# Design review: a minibinder against a Clostridium tetani head-tail adaptor protein

Target, the head-tail adaptor protein: MFYKHTMSLWNKGKKYLDKIKQVHYKETELVTNFKCDIQPLTQEKALGIYGITQACSHVIYMDLVPFLIVNEQVLKRNGNTYEIVKVVEWEEEEDPDFNYKEVVINEIH

Starting binder, 63 residues: MSEAERYRKEVVEEIRELVEKYKGLSKEDLMKKLEEAVEKEKDEEKANVLAFLGAKKIESLFQ

The two are predicted to dock like this:
């Protein structure tokens, strides 16, 4: 198996306040433990490769999948939460084995 | 053509050439050739794409 990691995709849901007035979200899991490869990405590389000036920390590589990944969602792995910065899909008409997705993400806490 | 698009096209062609050059090797030995190519790549991001797509293609060939 060439996928080194797994992540879960969550819908952020509605905002609410707890008893001490801290902000939380009613998160719902959309996809459990999809296979991917997560790698560090520096701000310098993010700017140079993706044209991104937003804060980012990693890029993930994964298959093209029928589920959507959009900015209102978050990704989770090993107790860490990541916001979605940019999604890029690549297709090769001649060989679908080269079809894949790159997702630029930013670790938050 | 963006830098990301150029990197991806170069990686796809490199993988195709590698698979053809080493036609007849076992999956394990072909993966080893891929690892050697990844180690030679000085651009870390391009190396990551090469490793991911190369492994994906090789796994597909032996399924």
């Amino acid at each position: 198996m060439f996928y080194k990691h797994t992540m879960s995709l969550w819908n952020k849901g509605k905002k609410y306040l707890d008893k001490i007035k801290q902000v939380h979200y009613k998160e719902t899991e959309l996809v459990t433990n999809f296979k991917c490869d997560i790698q560090p990405l520096t701000q310098e590389k993010a700017l140079g490769i993706y044209g991104i000036t937003q804060a980012c920390s990693h890029v993930i590589y994964m298959d093209l999948v029928p589920f959507l990944i959009v900015n209102e969602q978050v990704l989770k792995r090993n107790g860490n939460t990541y916001e979605i910065v940019k999604v890029v899909e690549w297709e090769e008409e001649e060989d679908p084995d080269f079809n894949y997705k790159e997702v630029v993400i930013n670790e938050i806490h | 053509m963006s830098e990301a698009e150029r990197y991806r096209k170069e990686v796809v062609e490199e993988i195709r050439e590698l698979v053809e050059k080493y036609k007849g090797l076992s999956k394990e030995d072909l993966m080893k050739k891929l690892e050697e190519a990844v180690e030679k790549e000085k651009d870390e991001e391009k190396a990551n794409v090469l490793a991911f797509l190369g492994a994906k293609k090789i796994e597909s060939l032996f399924q």

The target site centers on strands bearing Q39, Y61, W90 and Y100. Around them lie the N-terminal residues M1, F2 and Y3, a helical patch from K45 to Y50, and an acidic stretch where E92, D95 and D97 lead up to F98. Binder helix 1 lies against target W90 and F98, while helix 3 runs from target I49 across Y61 to F2 and D97.

All target–binder structures here are computed models, and the outcomes drawn from them are predictions, not measurements. Each mutant is made from and compared with the template, the best design so far. Mutations always refer to the binder.

## The rim of the interface

E5D shortens a glutamate that rests against target W90. The mutant ranks level with the template. Aspartate still reaches W90, and although binder A4 loses touch with that ring, the shorter acid appears adequate in this setting.

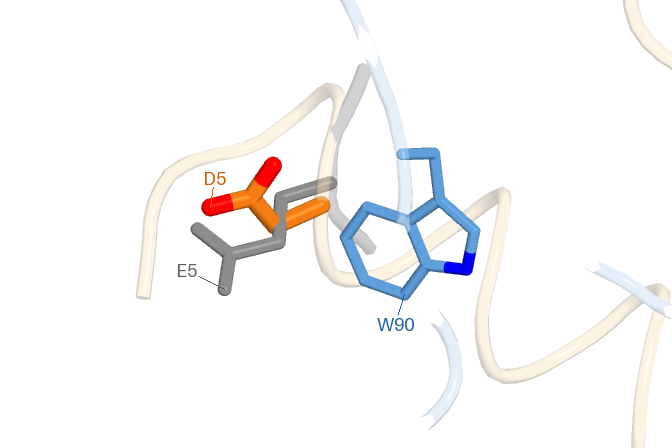
E5D beside target W90, with the old side chain in gray, the new one in orange and the target in blue. The close-ups each come from a single predicted structure, whose polar contacts are dashed; the text counts only contacts that most of the models share.

S60R replaces a helix 3 serine that hydrogen-bonds to target D97. The predicted effect is neutral. Arginine forms salt bridges with target D63 and D97, and binder K56 gains a hydrogen bond to the D97 backbone. The cost of desolvating and ordering a long charged side chain may cancel these gains.

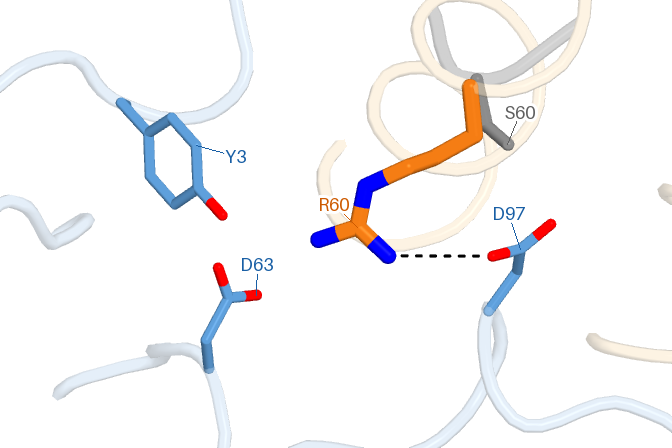
S60R with target Y3, D63 and D97.

Near the end of helix 3, E59L changes a glutamate lying against target F2. The score does not separate mutant from template. Leucine meets target M1 instead of F2, apparently an even trade.

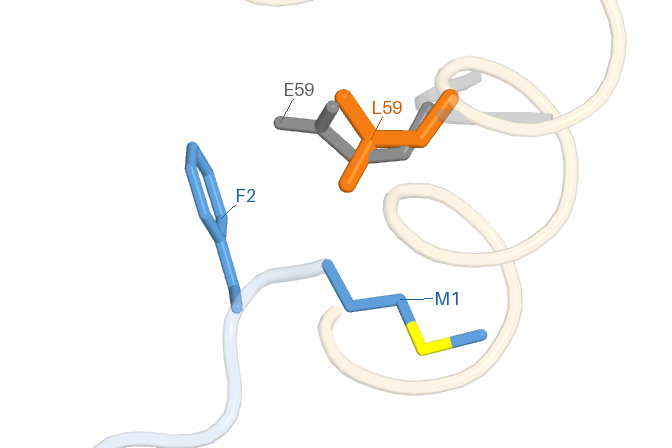
E59L next to target M1 and F2.

## The central strands and their flanks

A4W/N48T alters an alanine touching target W90 and an asparagine seated on target Q39 and Y61. This pair ranks lower. The tryptophan reaches target I49, W90 and E102, hydrogen-bonding to the last, but threonine keeps only Y61, and binder D43 loses its salt bridge to target K45. Either mutation could be responsible on this evidence.

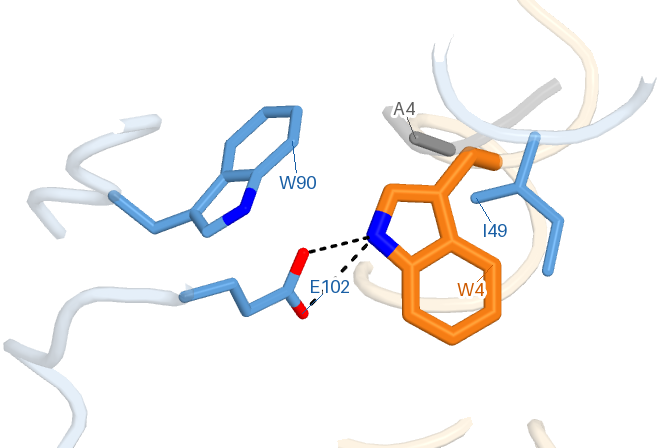
A4W among target I49, W90 and E102.

D43Y/A55W replaces the loop aspartate paired with target K45 and a helix 3 alanine touching target F2. The ranking is essentially unchanged. Tyrosine only grazes target I49, while tryptophan covers target F2 and K4. Binder L34 and K56 gain contacts, but binder F52 loses target F2 and Y3, so gains and losses may balance.

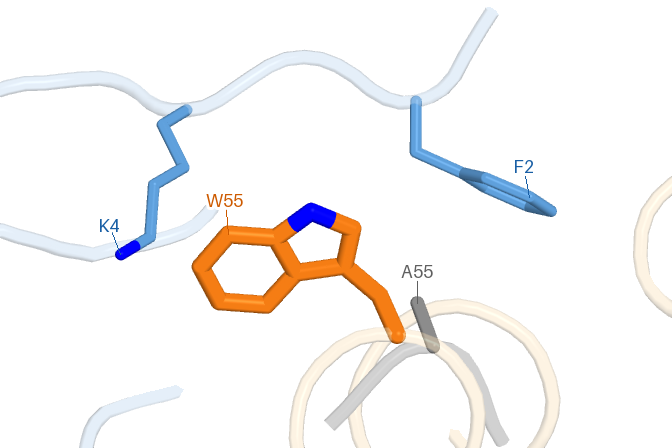
A55W with target F2 and K4.

K57L removes a lysine that forms salt bridges with target D95 and D97 and leans on D97 and F98. The mutant is equivalent by the score. Leucine keeps the packing without the charge, and binder E3 and A4 gain contacts around target I49 and Y50. The two salt bridges seem dispensable, unless those new contacts compensate.

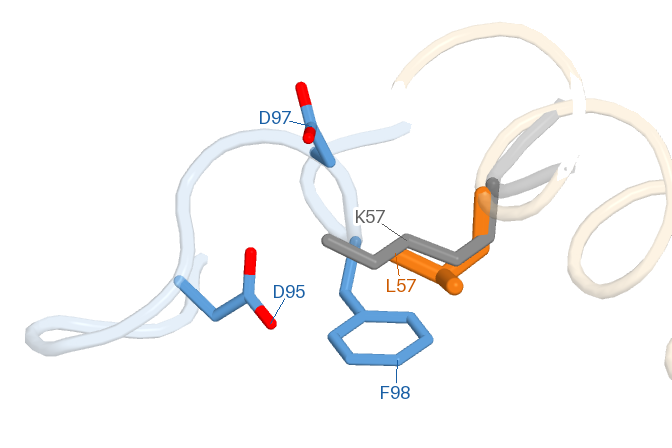
K57L beside target D95, D97 and F98.

N48T alone changes the asparagine that sits on target Q39 and Y61. Its predicted effect is negative. Threonine again holds Y61 and loses Q39, suggesting that its short, branched side chain cannot span both. This mutation could account for the A4W/N48T result without any penalty from the tryptophan.

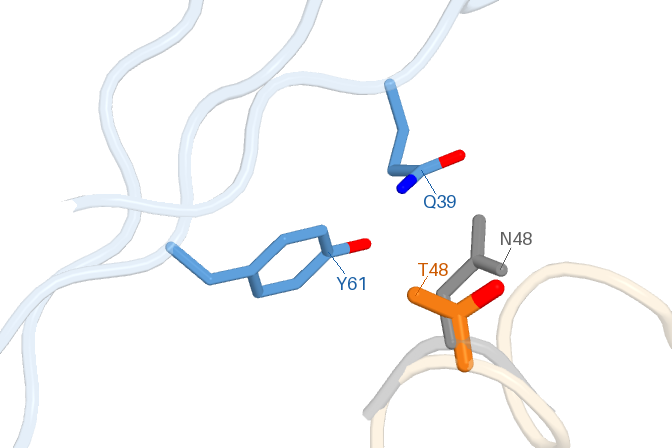
N48T with target Q39 and Y61.

A4V modestly enlarges the alanine next to target W90. It ranks alongside the template. Valine keeps W90 and adds target I49, probably burying too little extra surface to matter.

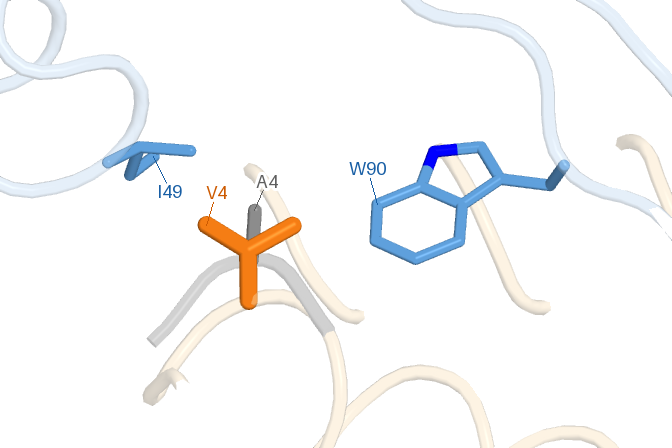
A4V with target I49 and W90.

D43Y/N48F puts aromatic rings in place of the aspartate paired with target K45 and the asparagine on target Q39 and Y61. The mutant is far inferior by the score. Its placement on the target is too uncertain to assign contacts. Since D43Y is tolerated alongside A55W, the likelier cause is a phenylalanine too bulky for position 48, although N48F is not tested alone.

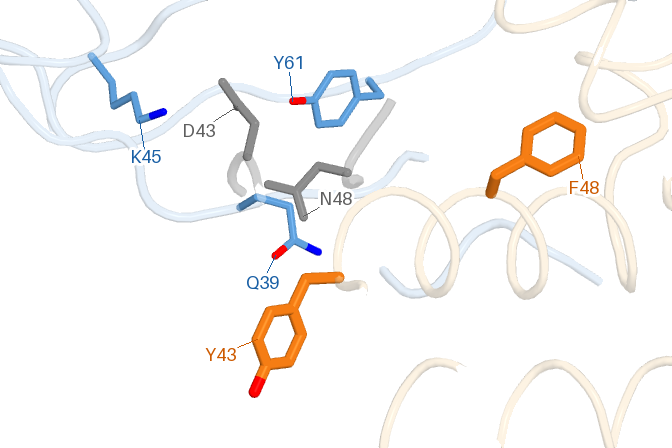
D43Y/N48F laid onto the earlier design's pose, with target Q39, K45 and Y61.

## Helix 3 and the target's aromatic residues

E59Y returns to the glutamate lying against target F2. This mutant ranks higher and becomes the template. Tyrosine touches both target M1 and F2, whereas glutamate and leucine each reach only one. A broad ring plausibly suits these neighboring nonpolar side chains because it can cover them together.

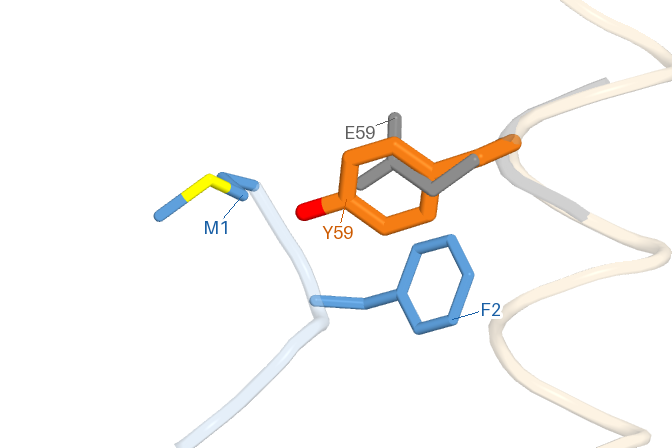
E59Y next to target M1 and F2.

L53W enlarges a leucine nestled against target F98 and Y100. The predicted effect is strongly negative, and the model gives no reliable arrangement of the complex. Leucine probably fills the available space already, so an indole here would push helix 3 away from the target.

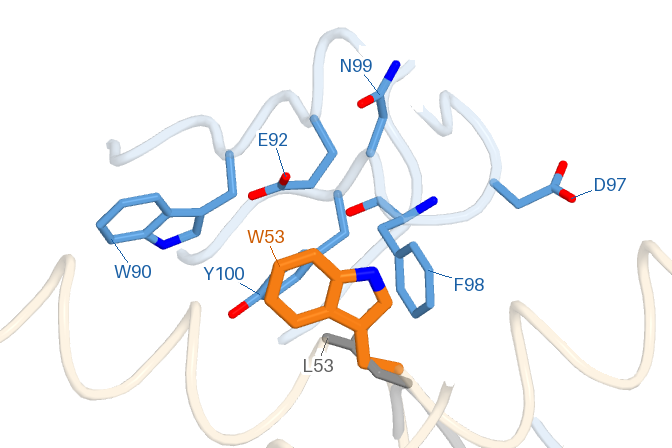
L53W with target W90, E92, D97, F98, N99 and Y100.

## Around target W90, F98 and Y100

R16L replaces a helix 1 arginine that pairs with target E92 and touches F98. The mutant is on a par with the template. Leucine retains F98, and binder K56 gains a hydrogen bond to the backbone of target N99. As at binder position 57, nonpolar contact seems sufficient.

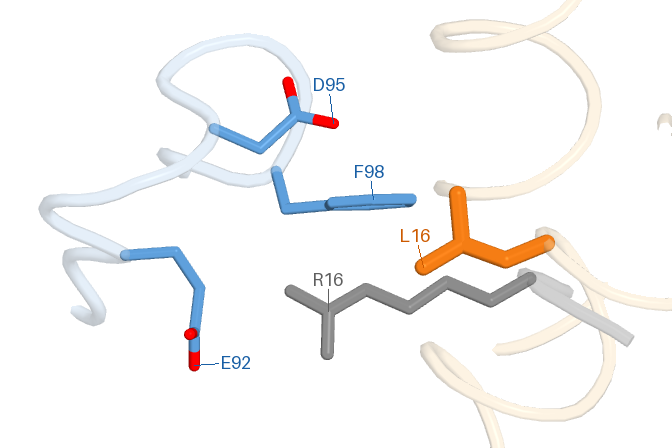
R16L with target E92, D95 and F98.

E5V/D43E changes the glutamate on target W90 and the aspartate paired with target K45. Together they leave the ranking about where it was. Valine keeps W90, the new glutamate finds no stable partner, and binder R8 loses the salt bridge it makes to target E92 in this template. Neither lost charge pair appears essential.

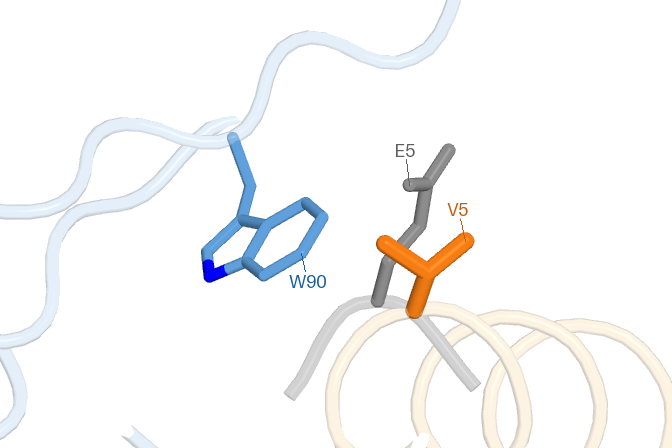
E5V beside target W90.

R8M replaces that arginine, which lies on target W90 and Y100, hydrogen-bonds to the E91 backbone and pairs with E92. The predicted effect is negligible. Methionine preserves only the contacts with the two rings, suggesting that packing is the main contribution of this position.

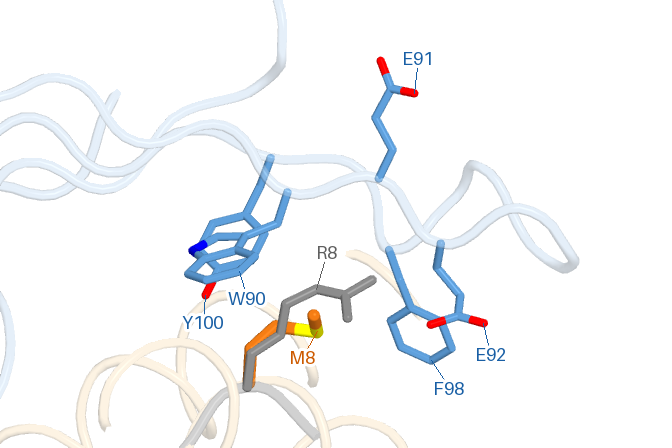
R8M among target W90, E91, E92, F98 and Y100.

D43Y/F52T changes the partner of target K45 together with a phenylalanine surrounded by target F2, Y3, D37, Y61, M62 and Y100. The result is inferior by the score. Tyrosine makes no lasting contact, and threonine retains only Y3. Binder N48 and V49 also lose target Q39 and Y61, respectively, while binder R8 and K56 find new polar partners. The emptied pocket is the likelier cause, given the earlier tolerance of D43Y, but F52T is not isolated.

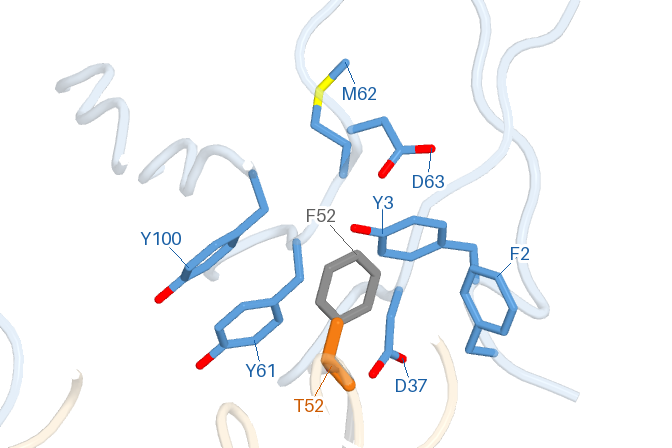
F52T with target F2, Y3, D37, Y61, M62, D63 and Y100.

R8Y puts a ring in place of the arginine that contacts target W90, Y100, E91 and E92. The mutant is superior by the score, and the template now carries R8Y/E59Y. Tyrosine keeps W90 and Y100, adds target F98 and hydrogen-bonds to its backbone, while binder K56 bonds to the backbone of target N99. Since methionine merely matches arginine, the gain plausibly comes from engaging all three rings while anchoring a hydroxyl.

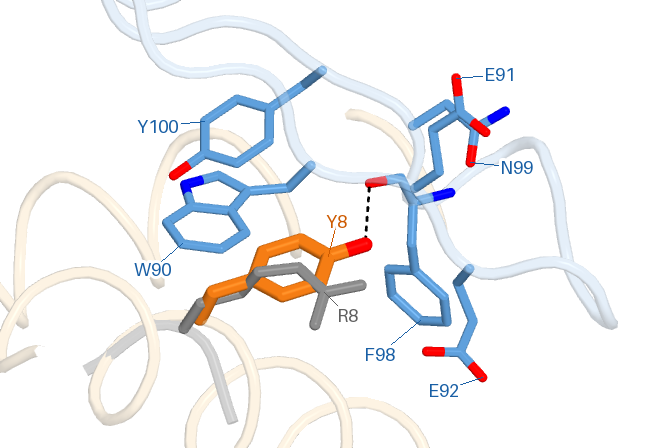
R8Y among target W90, E91, E92, F98, N99 and Y100.

## The binder's N-terminus and the target's helical patch

S2M/A4Y changes a serine that only brushes target W90 and an alanine that now sits against target I49 and Y50, with a backbone-to-backbone hydrogen bond to I49. The pair ranks far lower. Methionine has no consistent partner, and although tyrosine touches I49, Y50 and W90, the backbone bond is gone. Binder E3 and Y7 lose target I49, and binder E45 loses target L41. Bulk at position 4 may prevent a close approach, though a contribution from S2M cannot be excluded.

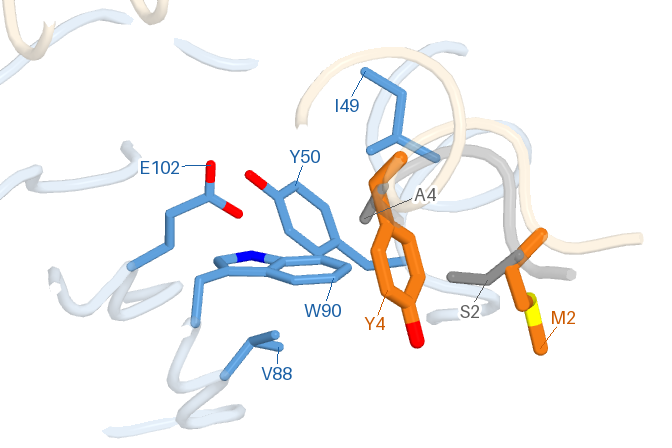
S2M/A4Y with target I49, Y50, V88, W90 and E102.

E5D, made this time on the R8Y/E59Y template, again shortens the glutamate resting on target W90. The predicted effect is negative. Aspartate hydrogen-bonds to W90 instead of lying against it, binder A4 gains contact with that ring, and binder K56 loses its bond to target N99. The same mutation is neutral in the starting design, where packing survives, so nonpolar contact with W90 may be what counts.

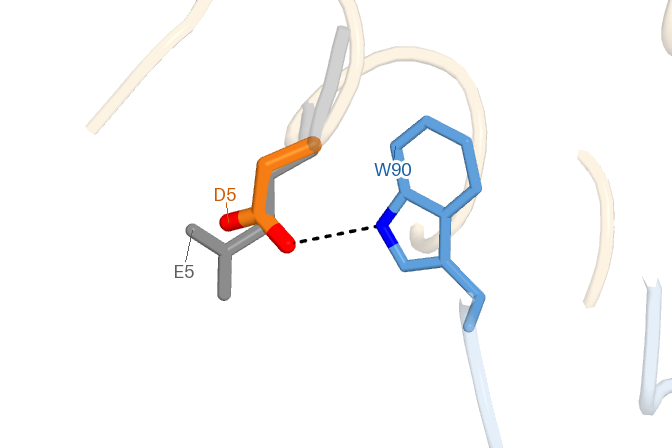
E5D beside target W90.

E3V/V12I replaces a glutamate touching target I49 and a valine touching target F98. The mutant ranks higher, and both mutations are carried forward. Each keeps its earlier contact, with binder V3 adding target G48 and binder I12 adding target E92. Slightly broader nonpolar coverage is a reasonable explanation, but the two contributions cannot be separated.

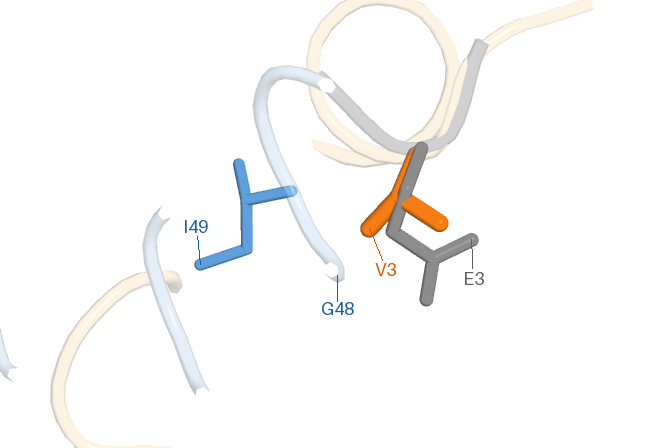
E3V with target G48 and I49.

## The interface as a whole

The best design carries E3V/R8Y/V12I/E59Y. It ranks far higher than the start, and its interface is predicted with confidence.

Its sequence: MSVAERYYKEVIEEIRELVEKYKGLSKEDLMKKLEEAVEKEKDEEKANVLAFLGAKKIYSLFQ

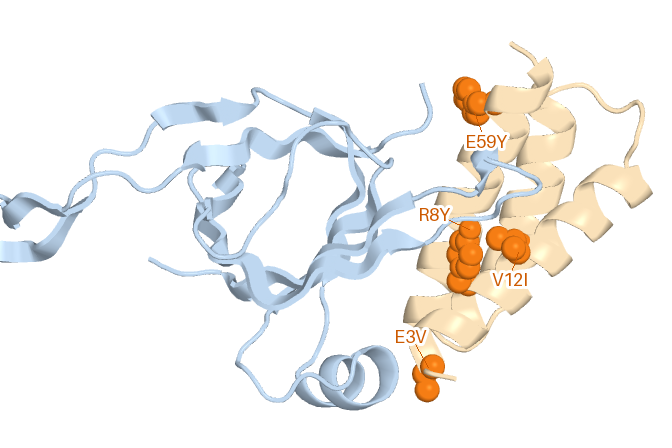
The final complex, with the target in pale blue, the binder in pale orange and side chains that differ from the start as orange spheres.

The predictions favor a binder that covers this target's aromatic residues with closely fitted side chains. On binder helix 3, that means phenylalanine at 52 in the pocket around target Y61, leucine at 53 against target F98 and Y100, asparagine at 48 spanning target Q39 and Y61, and tyrosine at 59 over target M1 and F2.

On helix 1, they favor tyrosine at 8 among target W90, F98 and Y100, a small residue at 4 close to target I49, and a side chain at 5 that can lie against W90. Valine at 3 and isoleucine at 12 are favored as a pair.

Salt bridges appear to matter less: those at binder positions 8, 16, 43 and 57 can each be lost without a clear predicted penalty, and adding them at 60 brings no gain. The changes to avoid are tryptophan at 53, threonine at 48 and, on the R8Y/E59Y background, aspartate at 5. Paired mutations also argue, less directly, against phenylalanine at 48, tyrosine at 4 and a small side chain at 52.